# Fitting a minibinder to a charged carrier domain surface

The target, a carrier domain-containing protein from Actinomycetes, posed a problem of mixed chemistry: its site set small hydrophobic patches among acidic and basic side chains. Covering such patches is favorable, but stripping water from the neighboring charges is costly unless they find new partners.

Target sequence: MPDRASLTAFVTDSLAEFGAEPGLITPDATFEDLEIDSLDLVELGQAVKRRYGIQVRPKDMDGVKTVGEALDVICRTAGI

The starting design, and first running best, was a helical minibinder of 67 residues: SNFEEAMNFFKTKLGEKLKEPLTDEDLDLIEEAKKFSEELPEEERIEFRKELSAIVDKIIAKEKANQ

All structures and binding outcomes here were computed, and none was measured in an experiment. Target residues are labeled as such, and all others belong to the binder.

## 1. E63V

E63V decreased predicted affinity sharply. E63, in helix 3, had only grazed target K59, and valine found no stable partner. Elsewhere, I30 lost its packing against target L39, as did I60 against target K59, so the damage may have been indirect.

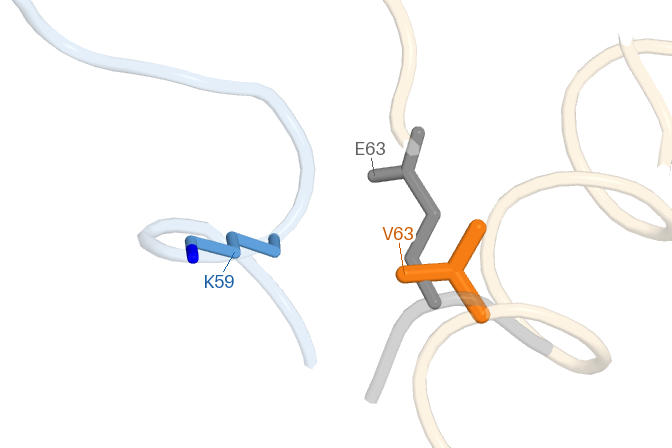
E63V beside target K59, with the old side chain gray, the new one orange and the target's residues blue. Each close-up shows one of several predicted models, with close polar atoms joined by dashes; only those that persist from model to model count as bonds in the text.

## 2. E31Y and K64W

The E31Y and K64W mutant scored below the running best. In helix 2, tyrosine stayed against target E43 but gave up the glutamate's salt bridge to target R50 and its contact with target Q46. In helix 3, tryptophan merely brushed target K59 and D62, where lysine had packed. Either loss could have been responsible.

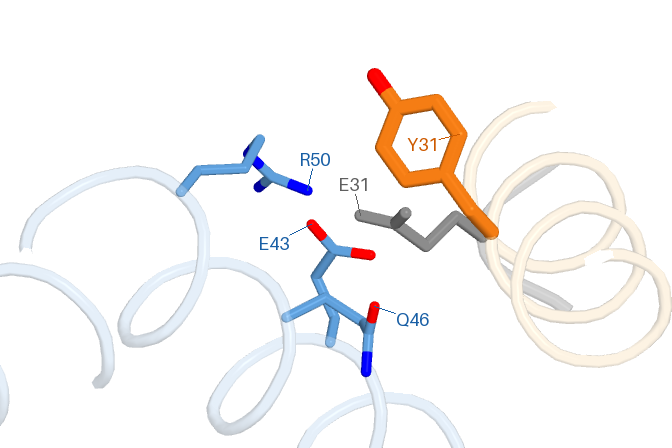
E31Y with target E43, Q46 and R50.

## 3. E20K and I60V

With E20K and I60V, predicted affinity increased, and both were carried forward. Loop position 20 had no lasting target contact in either form, while the smaller V60 in helix 3 met target P58, K59 and D62, as isoleucine had. The contacts did not explain the gain.

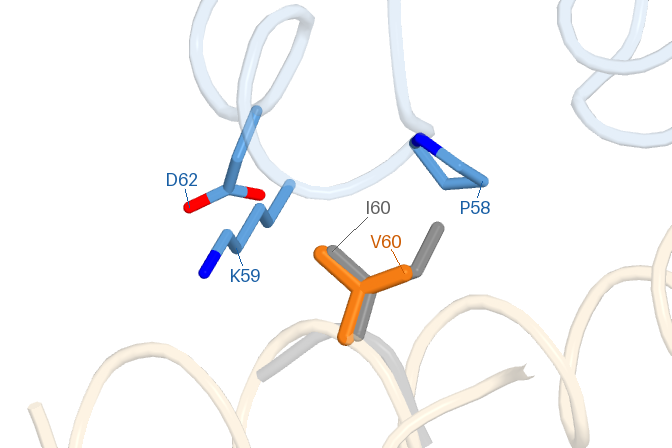
I60V with target P58, K59 and D62.

## 4. I30L and R49Q

I30L with R49Q scored far below the running best. L30 retained helix 2's contacts with target L39 and V42, although nearby L27 lost target V42. In helix 3, glutamine still lay against target L39 but lacked arginine's salt bridges to target D37 and D40. Removing a positive charge from this acidic patch was the likelier cause.

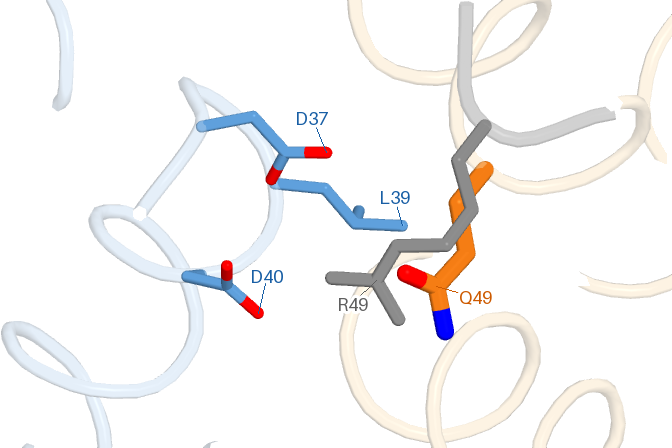
R49Q with target D37, L39 and D40.

## 5. D24S and E63W

D24S and E63W together brought a large decrease in predicted affinity. D24, in helix 2, had formed salt bridges with target K49 and R57, whereas neutral serine held neither. Tryptophan lost E63's light touch on target K59. Both mutations removed acids near basic target residues, which may have weakened electrostatic attraction.

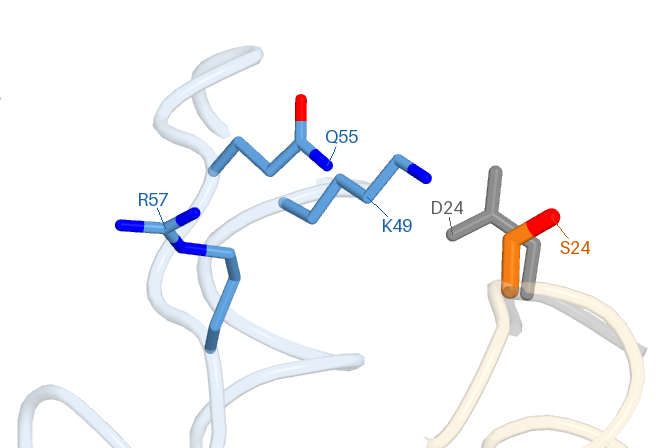
D24S with target K49, Q55 and R57.

## 6. E31A

E31A alone decreased predicted affinity. Alanine removed a negative charge close to target E43, but also the salt bridge to target R50 and the packing against target Q46. K34 lost its bridge to target E43 as well. The glutamate's interactions apparently outweighed its like-charge repulsion.

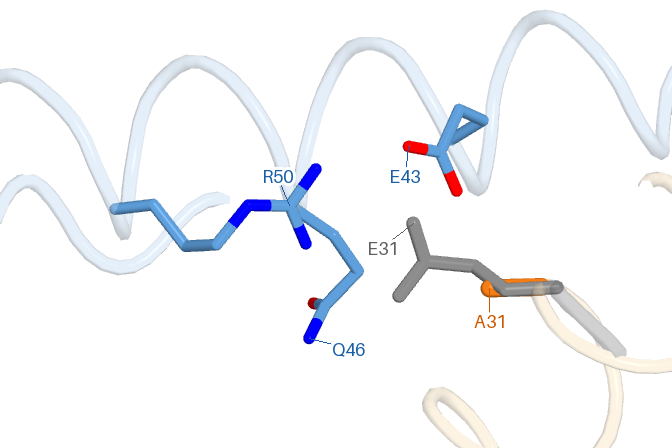
E31A with target E43, Q46 and R50.

## 7. E31K and K34L

The mutant carrying E31K and K34L scored far below the running best. K31 paired with target E43 but put a positive charge beside target R50, trading one repulsion for another. One turn along helix 2, leucine still contacted target L39 and E43 but could not replace K34's salt bridges to target D40 and E43. L27 and I30 also lost hydrophobic contacts, and new contacts from S53 and V56 evidently did not compensate.

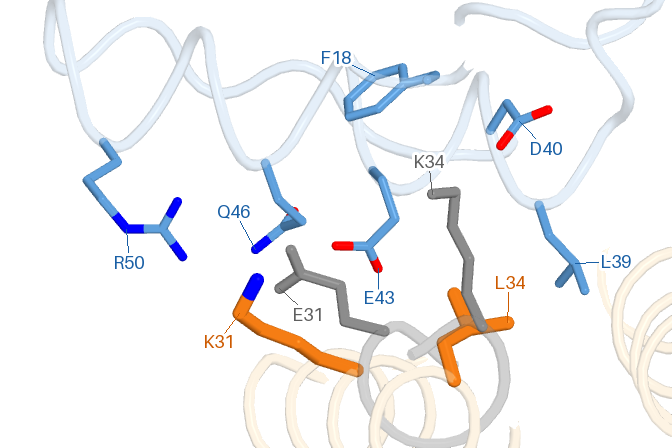
K34L and E31K with target L39, D40, E43 and R50.

## 8. K19N and V56I

K19N and V56I increased predicted affinity, giving a new running best. Loop position 19 made no steady contact before or after. In helix 3, V56 had only skimmed target L39 and V42, whereas isoleucine packed against target S38 and L39. E63 also settled against target K59, while L52 loosened from target L39. Isoleucine's extra carbon plausibly filled a gap, though V56I was not tested alone.

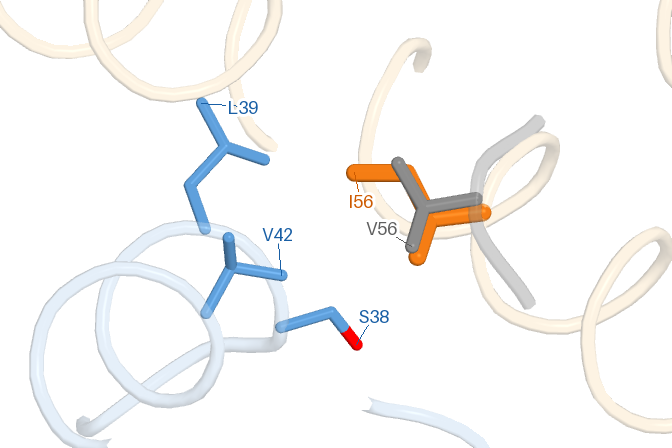
V56I with target S38, L39 and V42.

## 9. L22F and R49F

After L22F and R49F, predicted affinity decreased steeply. Loop residue L22 had rested on target P58, and R49 had bridged target D37 and D40, which phenylalanine cannot do. The mutant could not be placed reliably on the target, so its contacts were unknown.

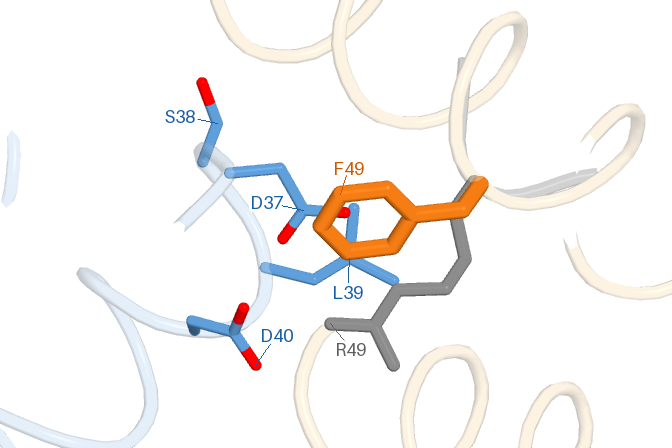
R49F laid onto the earlier design's pose, with target D37, S38, L39 and D40.

## 10. D24T and Q67W

D24T with Q67W scored below the running best. Threonine lost the aspartate's salt bridge to target R57 and only grazed target K49. At the C-terminus, glutamine had brushed target K59, and tryptophan found no lasting partner. As with D24S, the missing charge was a plausible but unisolated cause.

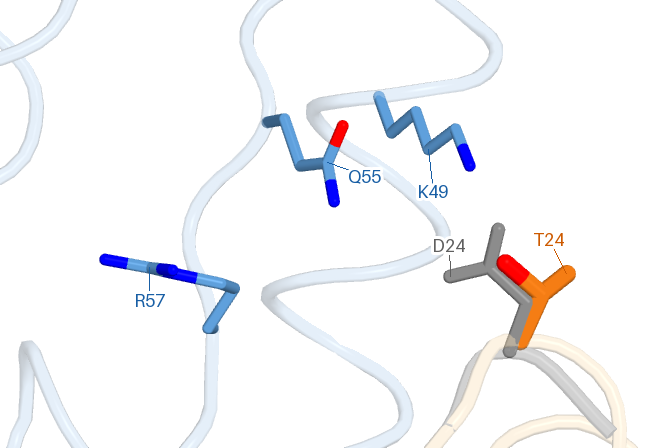
D24T with target K49, Q55 and R57.

## 11. K34R

K34R left predicted affinity about unchanged and was not kept. Arginine preserved the salt bridge to target D40 and added packing against target F18, but lost the bridge to target E43. I30 and E31 also shed some packing. Gains and losses seemed to balance.

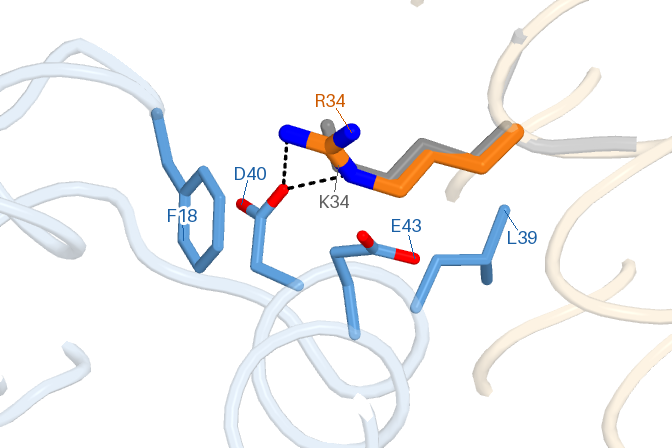
K34R with target F18, L39, D40 and E43.

## 12. L22Y and Q67R

Combining L22Y and Q67R decreased predicted affinity greatly. Tyrosine lay against target P58, as leucine had, while arginine placed a positive charge near target K59. That repulsion may have hurt, as may a bulky ring at position 22, a feature shared with mutant 9.

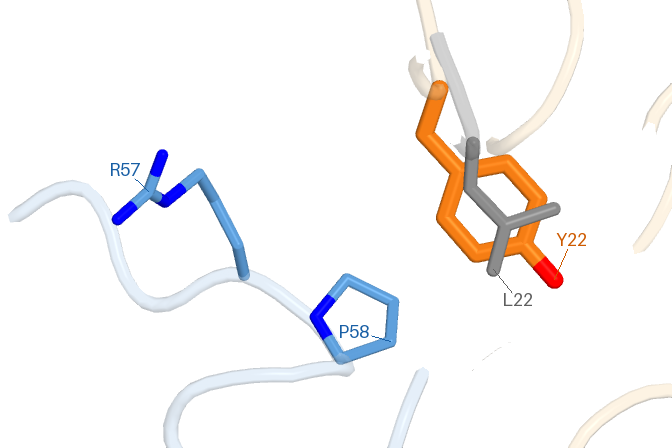
L22Y with target R57 and P58.

## 13. S53K and E63W

The S53K and E63W mutant scored far below the running best. S53, in helix 3, had lightly touched target D37, S38 and L39, and lysine packed against target D37. Tryptophan exchanged E63's contact with target K59 for target V42 and P58. The binder sat differently on the target, suggesting that the earlier arrangement could not accommodate one or both larger side chains.

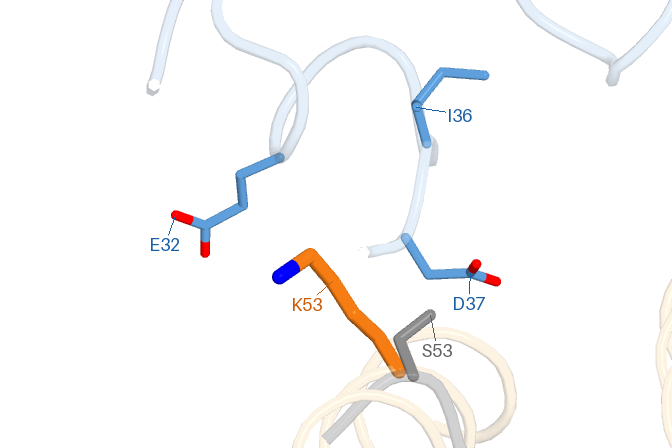
S53K with target E32, I36 and D37, the old binder laid onto the new pose.

## 14. P21G

P21G scored above the running best and was carried forward. Neither residue at this loop position made steady contact with the target, so the contacts offered no explanation. Glycine allows backbone shapes that proline forbids and may have relaxed the loop beside L22.

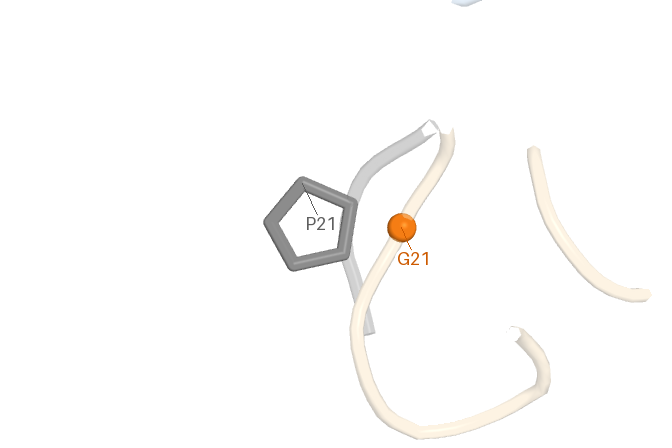
P21G, with no target residue close enough to be drawn.

## 15. L27I and L52M

With L27I and L52M, predicted affinity decreased. In helix 2, isoleucine kept target Q46 and P58 but lost target V42, perhaps because it branches closer to the backbone than leucine. In helix 3, methionine packed against target L39, which leucine had only grazed. S53 gained a hydrogen bond to the backbone of target S38, and E63 a salt bridge to target K59, while K64 lost its packing there. New contacts did not guarantee a gain.

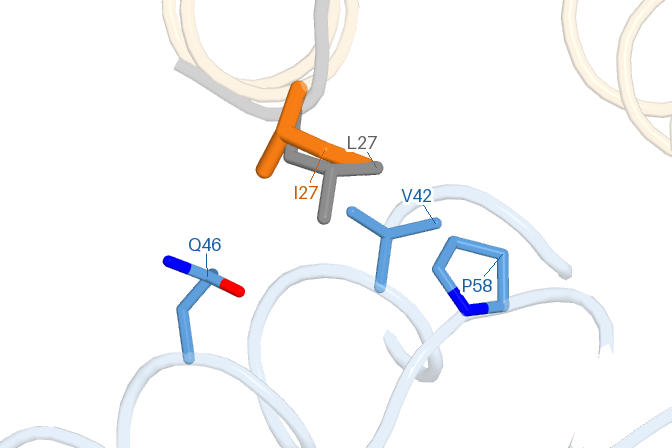
L27I with target V42, Q46 and P58.

## 16. I56V and V60I

I56V and V60I, which restored two starting residues, scored below the running best. Valine at position 56 reduced the packing against target S38 and L39 to a light touch, while position 60 kept target P58, K59 and D62. This supported I56 and V60 as a pair, with the contacts pointing more toward I56.

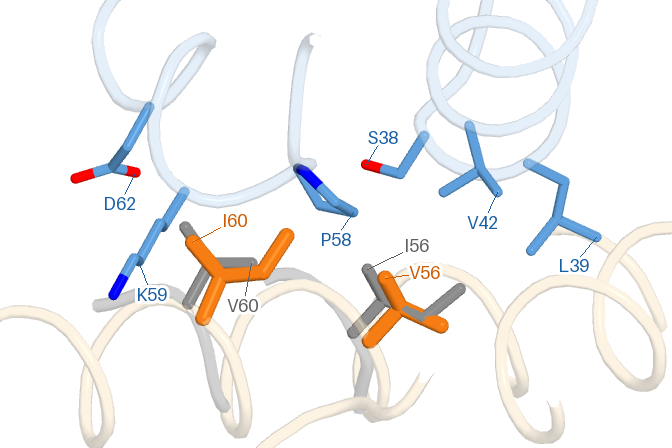
V60I and I56V with target S38, L39, V42, P58, K59 and D62.

## The overall best design

Mutant 14 was the overall best. It carried K19N, E20K, P21G, V56I and I60V, scored far above the start and had a confidently predicted interface.

Final sequence: SNFEEAMNFFKTKLGEKLNKGLTDEDLDLIEEAKKFSEELPEEERIEFRKELSAIIDKIVAKEKANQ

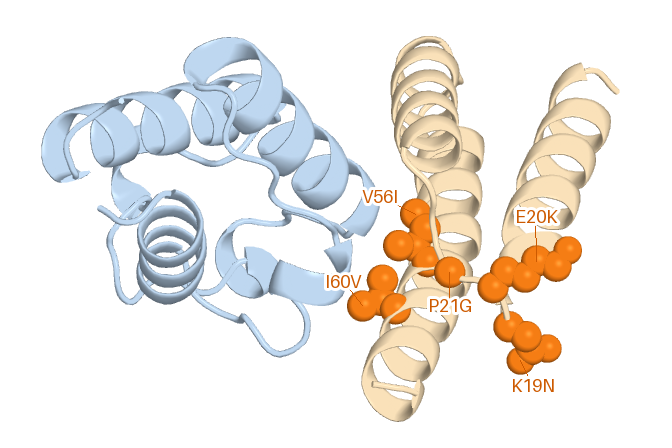
The final complex, with the target pale blue, the binder pale orange and side chains that differ from the start as orange spheres.

## What this target wanted

The predictions favored a closely fitted aliphatic center: L22, L27 and V60 against target P58, L27 and I30 against target V42, and I30 and I56 against target L39. Behind it, they preferred glycine to proline at loop position 21.

Around that center, they favored complementary charges. Basic R49 faced target D37 and D40, and K34 faced target D40 and E43, with arginine about as good at position 34. Acidic E31 paired with target R50, and acids also appeared preferable at positions 24 and 63, near the target's basic residues. D57 hydrogen-bonded to target S38 but was never varied, and K64 lay against target K59 and D62.

The predictions argued against removing or reversing those complementary charges, and against adding aromatic bulk at positions 22, 31, 49, 63, 64 or 67. Most of these warnings came from paired mutations, so the firmest were those tested alone, which favored keeping glutamate at positions 31 and 63.